# Mutating a helical minibinder against a PadR-family regulator

The target was a protein from Bacillota containing the N-terminal domain of a PadR transcription regulator. Its binding site spanned a helical surface, adjoining strands and a loop, presenting tyrosines among charged side chains. The starting binder had 68 residues in three helices.

Target sequence: MDNLQKQFKKGVLDLLVLDLLNHGDAYGYEIISQLDKASDGYYLMKEGSLYPVLYRLEDKNLIQNYRQASEADRAVPRKYYKITEDGIQQLALMKAEWQQFYQITNHVLKG

Starting binder: DRRIEEILNTEEGIELQNNFEQKVEEVLEIARRNPDGDDDDDEIDDIIDALFDAFQDALRELLRRREQ

Here is the predicted structure of the unmutated complex.
């Protein structure tokens, strides 16, 4: 049962994470929290599926990470993720592909 | 959730998150060397889920200590 829901989510998580980072840099838990809030829990990433997404997007050079500490003395640096210029271009393509996929799939399912 | 975000902004919370992320990167690098594809990564997902649960438990414990 969890496997079916996971299969459907797997296809869109890259798109959602990339779009989220297009609105601003974020650290890992922040991305999880924002997806959970925006989806009313549907995309709750309890299973840790975020980090495979981040790893994949980094490997494709669509995002990058950097470390930044607050201005406080002795602050521990935090790892942030940022979309790249290539990522912005890819996101636009992914959104267009999603729209076509959605429309065609629903047309076929309706008959 | 708001209280968890506050603890994540502390030095201890950031260290916990950095340690968790480093462990996940190590697991994913091992999986990368064995490219059985994205379709057969249930064991990798289970490992990452366990690491995430342990991270969340550590955050809750840290929150509990600070509220005392």
């Amino acid at each position: 049962m969890d496997n079916l829901q996971k299969q459907f989510k797997k296809g869109v998580l890259d798109l959602l994470v990339l779009d989220l980072l297009n609105h601003g840099d974020a650290y890992g838990y922040e991305i999880i929290s924002q997806l959970d809030k925006a989806s009313d829990g549907y995309y709750l990433m309890k299973e840790g599926s975020l980090y495979p997404v981040l790893y994949r997007l980094e490997d494709k050079n669509l995002i990058q990470n950097y470390r930044q500490a607050s201005e406080a003395d002795r602050a521990v640096p935090r790892k942030y993720y940022k979309i790249t210029e290539d990522g912005i271009q890819q996101l636009a393509l992914m959104k267009a592909e999603w729209q076509q996929f959605y429309q065609i799939t629903n047309h076929v399912l309706k008959g | 959730d708001r209280r968890i975000e506050e603890i994540l902004n502390t030095e201890e919370g950031i260290e916990l998150q950095n340690n968790f992320e480093q462990k996940v990167e190590e697991v994913l690098e091992i999986a990368r060397r064995n490219p059985d594809g994205d379709d057969d990564d249930d064991e990798i997902d289970d490992i990452i889920d366990a690491l995430f649960d342990a991270f969340q438990d550590a955050l809750r414990e840290l929150l509990r200590r600070r509220e005392q």

All structures and effects came from computational prediction, with no experimental confirmation. Each variant was made from the baseline, the best binder up to that point, and compared with it.

## Helix 1 and the acidic start of helix 3

The E5D form of the binder was predicted to grip the target just as tightly as the starting design. Glu5, in helix 1, had rested against target Tyr29, whereas the shorter Asp only grazed target Lys37. Binder Phe55 picked up a contact with the tyrosine, possibly compensating. The baseline stayed unchanged.

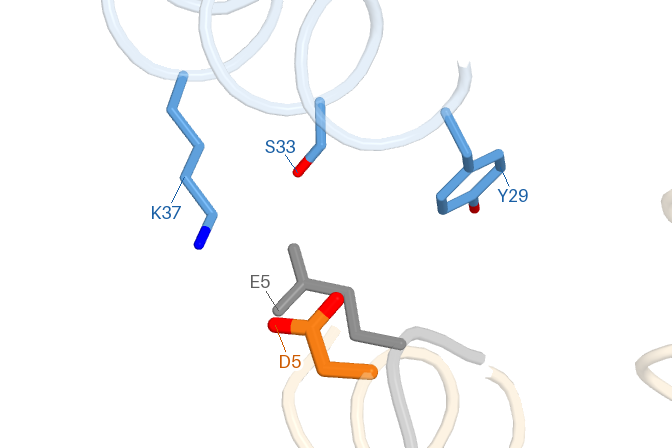
E5D near target Tyr29, Ser33 and Lys37, with the old side chain gray, the new one orange and target residues blue. Each close-up shows one of several predicted models, with close polar atoms joined by dashes; some don't hold up in repeat predictions, and the text doesn't count them.

With L8I and E21T together, predicted affinity decreased, and the pair was dropped. Binder Leu8 had lain against target Tyr29, while Glu21, in helix 2, had hydrogen-bonded to target Tyr51. The variant could not be placed reliably. Both replacements branch at the beta carbon, which helices tend to disfavor, but their effects could not be separated.

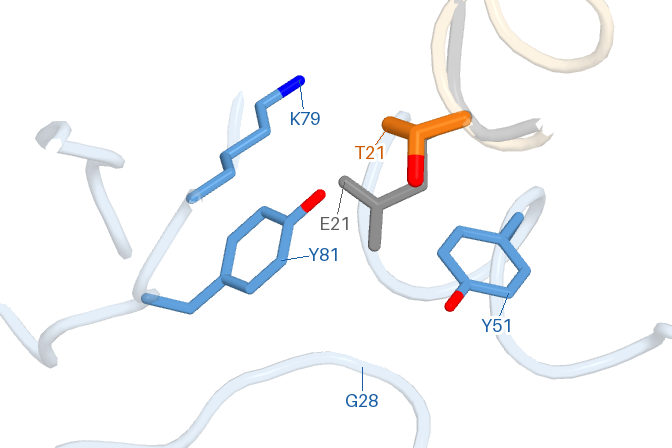
E21T laid onto the earlier pose, near target Gly28, Tyr51, Lys79 and Tyr81.

The D40I and D45E variant behaved as an improved binder in the model and became the baseline. In helix 3, Glu45 preserved the salt bridge that Asp45 had made to target Lys6 and also reached target Gly48. Position 40 had no lasting contact either way. Elsewhere, binder Phe20 met target Glu47, and binder Arg32 lost its salt bridge to target Asp59. The extra reach of glutamate may have helped, though neither mutation was tested alone.

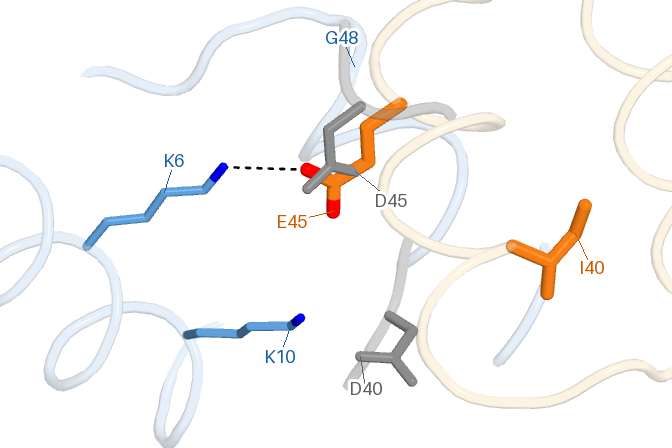
D45E and D40I, with target Lys6, Lys10 and Gly48.

L8M tightened the predicted hold on the target and was carried forward. Like leucine, Met8 leaned on target Tyr29 and made a backbone hydrogen bond to target Arg78. The unchanged contacts did not explain the gain, although a flexible, unbranched side chain might have fitted the ring more comfortably.

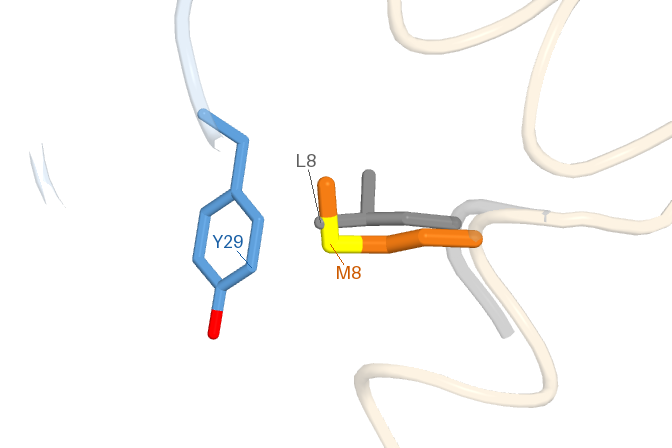
L8M beside target Tyr29.

E5D, set against this newer baseline, again gave an equivalent predicted binder and was not kept. Here Glu5 had both touched and hydrogen-bonded to target Tyr29, which Asp5 scarcely reached. That interaction therefore appeared dispensable.

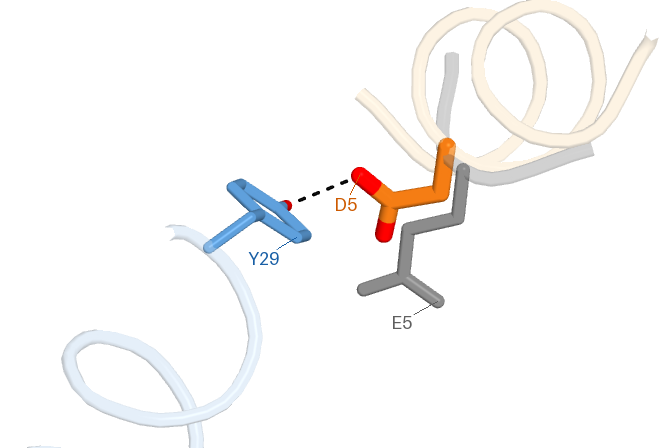
E5D beside target Tyr29.

## Helix 2 and the target tyrosines

Introducing V24A and L28K lowered predicted binding, so both were discarded. Binder Val24 had sat against target Tyr51, and Leu28 had covered target Tyr51, Pro52 and Tyr55. Each replacement touched only Tyr55, and hydrogen bonds from binder Glu5 and Glu29 disappeared. Shrinking one hydrophobic side chain and charging the other probably left this patch of rings poorly covered.

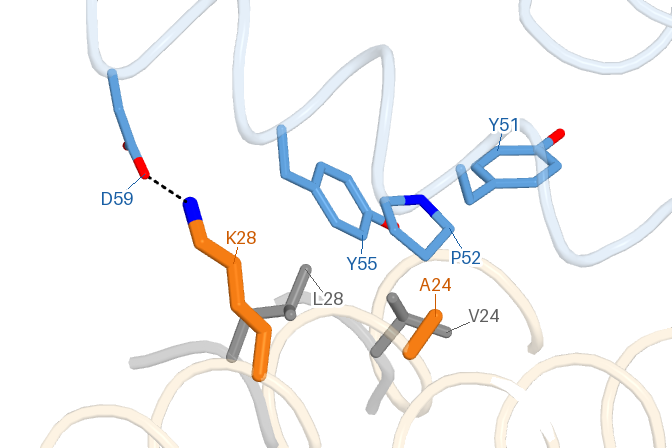
L28K and V24A, with target Tyr51, Pro52, Tyr55 and Asp59.

The E15R form was expected to grip about as tightly as the baseline, which stayed in place. Both Glu15 and Arg15 touched Val76 in the target loop. Tolerance of a charge reversal suggested that this contact used the aliphatic stem the two side chains share.

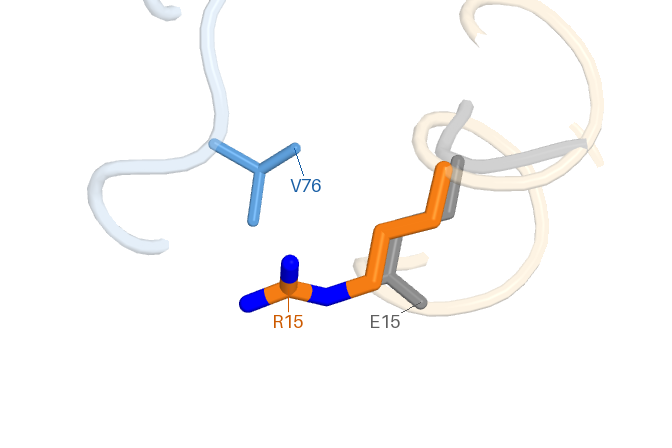
E15R beside target Val76.

For E21G with E45L, computed affinity fell, and neither was retained. Binder Gly21 lost the interactions with target Tyr51 and only brushed target Gly48. Leu45 gave up the salt bridges to target Lys6 and Lys10 and instead lay against target Tyr27, Tyr29 and Arg78. The binder had adopted a different pose, perhaps because polar anchors on separate helices had been removed together.

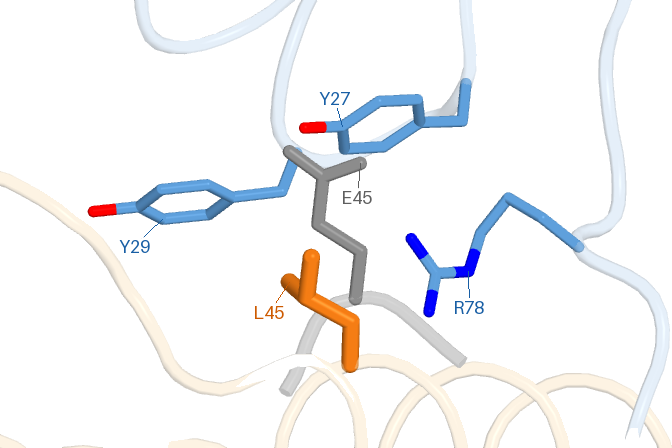
E45L among target Tyr27, Tyr29 and Arg78, with the old binder laid onto the new pose.

The E21K and L28K variant behaved as a severely compromised binder in the prediction and was set aside. No dependable pose emerged. Binder Glu21 had hydrogen-bonded to target Tyr51, and Leu28 had covered the neighboring hydrophobic patch. Lysine plausibly suited neither place, being charged over the patch and, at position 21, repelled by nearby target Lys79.

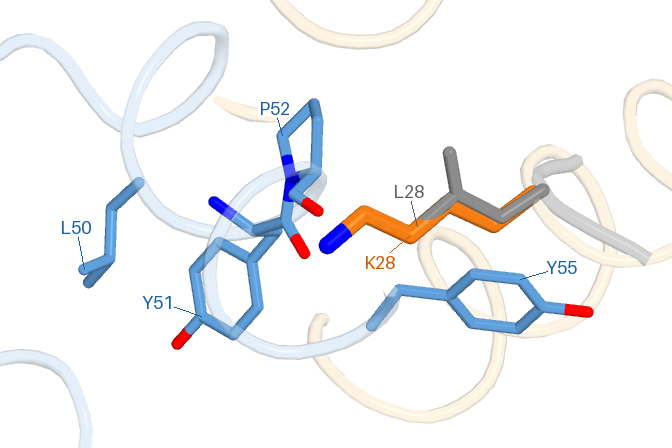
L28K laid onto the earlier pose, near target Leu50, Tyr51, Pro52 and Tyr55.

Q17Y with E25F left the modelled hold tighter, and this variant became the baseline. Binder Gln17 had hardly reached target Tyr51. Tyr17 hydrogen-bonded to it and to the backbone of target Tyr29, while also nestling against that residue. Phe25 exchanged a salt bridge with target Lys79 for packing against target Tyr51 and Tyr55. Binder Glu21 gained a hydrogen bond to target Tyr81, and binder Glu11 gained one to the backbone of target Val76. Aromatic side chains seemed well matched to this tyrosine-rich surface, though the credit belonged to the pair.

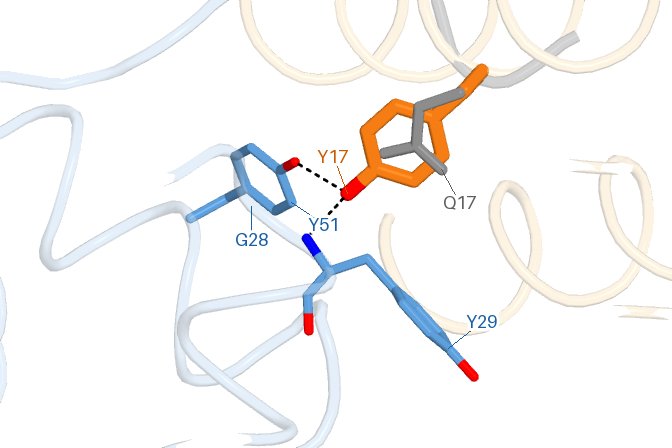
Q17Y with target Gly28, Tyr29 and Tyr51.

## The target loop and the contacts of helices 2 and 3

The E11R and E21D variant was a weaker predicted binder than the baseline and was not adopted. Binder Glu11 had touched target Ala75 and hydrogen-bonded to the Val76 backbone. Arg11 instead rested on Val76 and made a backbone hydrogen bond with target Asp73. Binder Asp21 formed a salt bridge to target Lys79 but lost the hydrogen bonds to target Tyr51 and Tyr81. Aspartate was probably too short to stand in for glutamate, despite having the same charge.

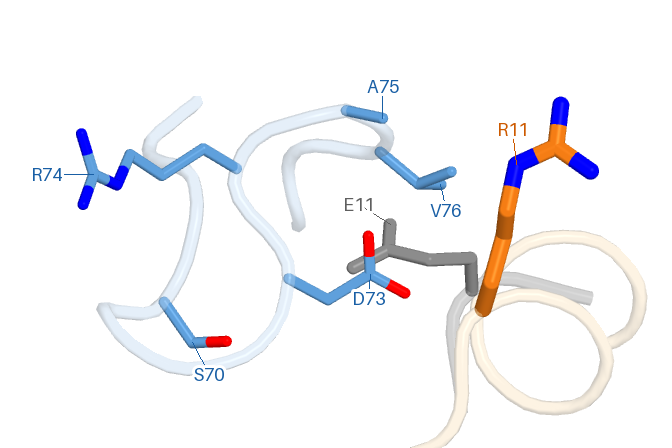
E11R beside target Ser70, Asp73, Arg74, Ala75 and Val76.

Introducing E11A alone left predicted binding intact, and the baseline was retained. Ala11 lost the hydrogen bond to the loop and only skimmed target Arg74 and Val76. Glu11 thus seemed to contribute little, which made E21D the likelier cause of the preceding loss without ruling out a penalty from arginine.

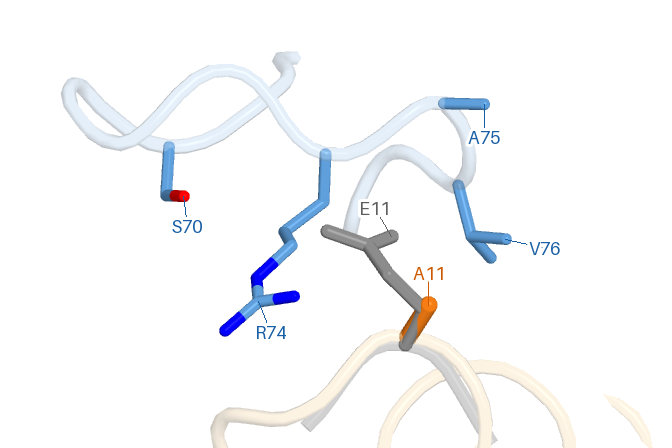
E11A beside target Ser70, Arg74, Ala75 and Val76.

The form carrying D42W and I48K was predicted to grip far less tightly and was abandoned. In helix 3, Asp42 had formed a salt bridge with target Lys6, and Ile48 had fitted against target Glu47, Gly48 and Pro52. The variant had no trustworthy placement. Losing the charge pair, putting lysine into a snug hydrophobic contact, or both could have been responsible.

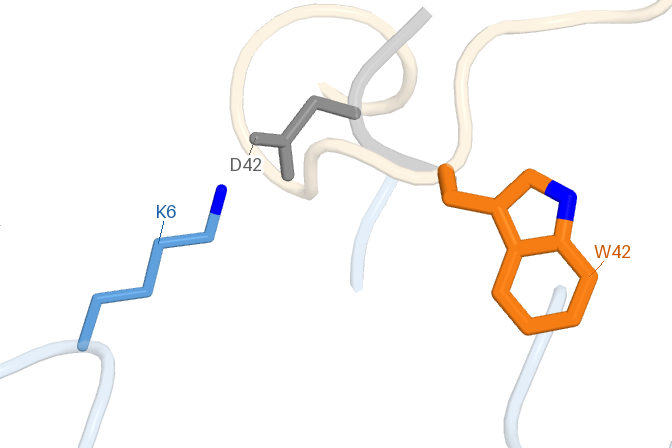
D42W laid onto the earlier pose, near target Lys6.

With L28I and F52Q, predicted affinity dropped sharply, and the baseline stood. Binder Ile28 still touched target Tyr51, Pro52 and Tyr55. Binder Gln52 kept the contact that Phe52 had made with target Glu47 and even added a hydrogen bond. The contacts did not account for so large a loss. Altered branching or removal of the aromatic ring may have disturbed packing between the binder's own helices.

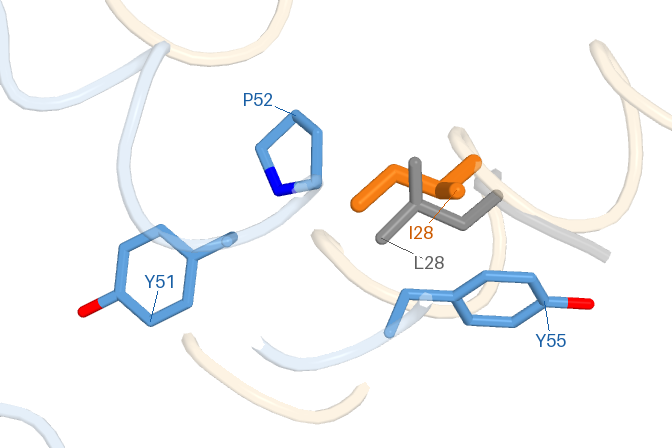
L28I against target Tyr51, Pro52 and Tyr55.

## Along and around helix 2

The I30A variant behaved like the baseline in the model and was not carried forward. Neither Ile30 nor Ala30 made a persistent contact with the target, so trimming this side chain presumably cost the interface nothing.

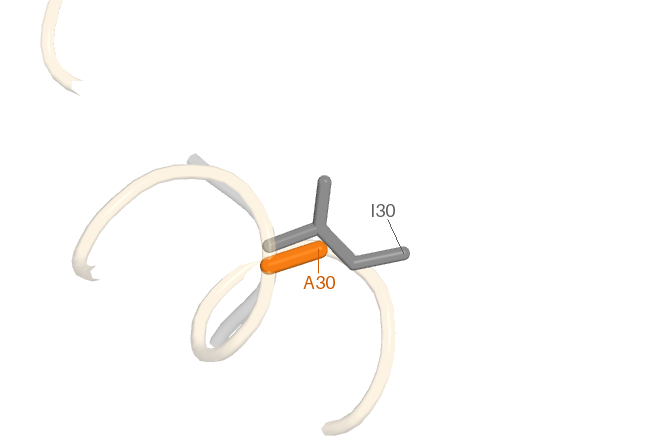
I30A, with no target residue close enough to be drawn.

N19D left the predicted hold as it was, and Asn19 was kept. Neither side chain engaged the target consistently, so the added charge probably had little to act on. Binder Glu15 regained a contact with target Val76, without evident benefit.

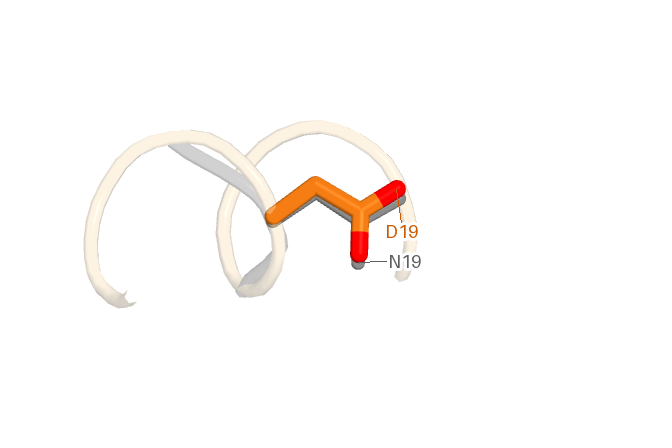
N19D, with no target residue near enough to be shown.

The E21V variant, set against the baseline, was a far weaker predicted binder and was rejected. Valine could not supply the hydrogen bonds from binder Glu21 to target Tyr51 and Tyr81, and the complex could not be modelled with confidence. This mutation isolated position 21, supporting the inference that glutamate's length and carboxylate both mattered. The losses in the paired variants containing Thr, Gly, Lys or Asp there agreed with that reading.

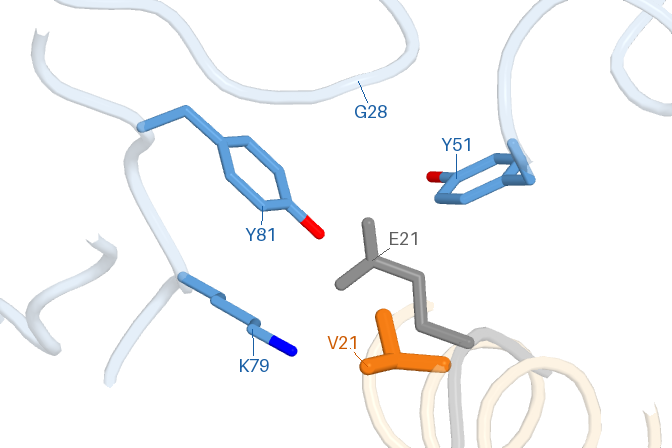
E21V laid onto the earlier pose, near target Gly28, Tyr51, Lys79 and Tyr81.

Introducing I14T lowered predicted binding, so Ile14 stayed. It had lain against target Val76 and Arg78. Thr14 kept the valine contact but swapped packing against the arginine for a hydrogen bond. Binder Glu11 and Glu21 also lost their hydrogen bonds to target Val76 and Tyr81, respectively. Hydrophobic bulk seemed more useful here than an extra polar group.

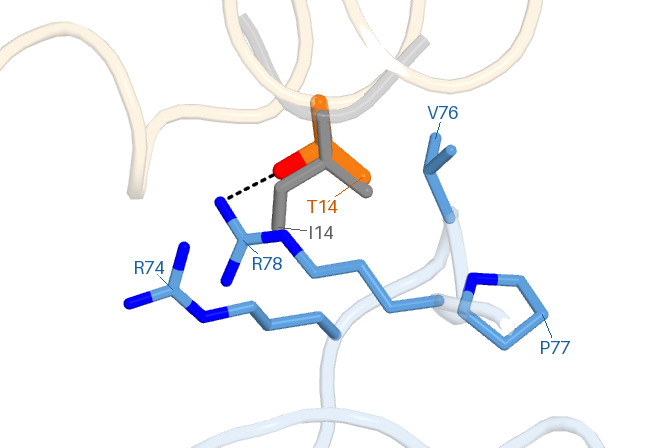
I14T with target Arg74, Val76, Pro77 and Arg78.

## The resulting design and what the target wanted

The best design combined L8M, Q17Y, E25F, D40I and D45E. It was predicted to bind far better than the starting binder, with a confidently modelled interface.

Final binder: DRRIEEIMNTEEGIELYNNFEQKVFEVLEIARRNPDGDDIDDEIEDIIDALFDAFQDALRELLRRREQ

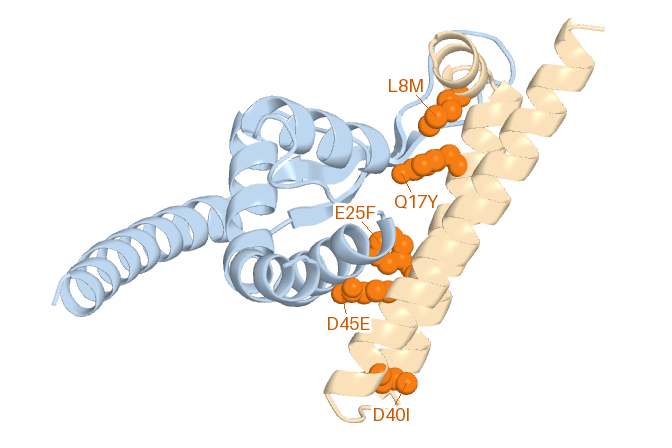
The whole final complex, with the target pale blue, the binder pale orange and the side chains that differ from the start as orange spheres.

The predictions favored aromatic and hydrophobic coverage of the target's tyrosines. Binder Met8 and Tyr17 met target Tyr29, while binder Val24, Phe25, Leu28 and Ile48 covered the surface around target Tyr51, Pro52 and Tyr55. At the target loop, hydrophobic Ile14 was preferred to threonine.

Among the binder's polar residues, Glu21 had the strongest support, reaching target Tyr51 and Tyr81. Acidic side chains at binder positions 42 and 45, facing target Lys6, were also favored, as was keeping binder Phe52, though that evidence came only from paired mutations. Binder positions 5, 11, 15, 19 and 30 tolerated the single substitutions tried.

The predictions argued against replacing Glu21, putting lysine at binder positions 28 or 48, and trading hydrophobic bulk for a polar group, even one that made a new hydrogen bond.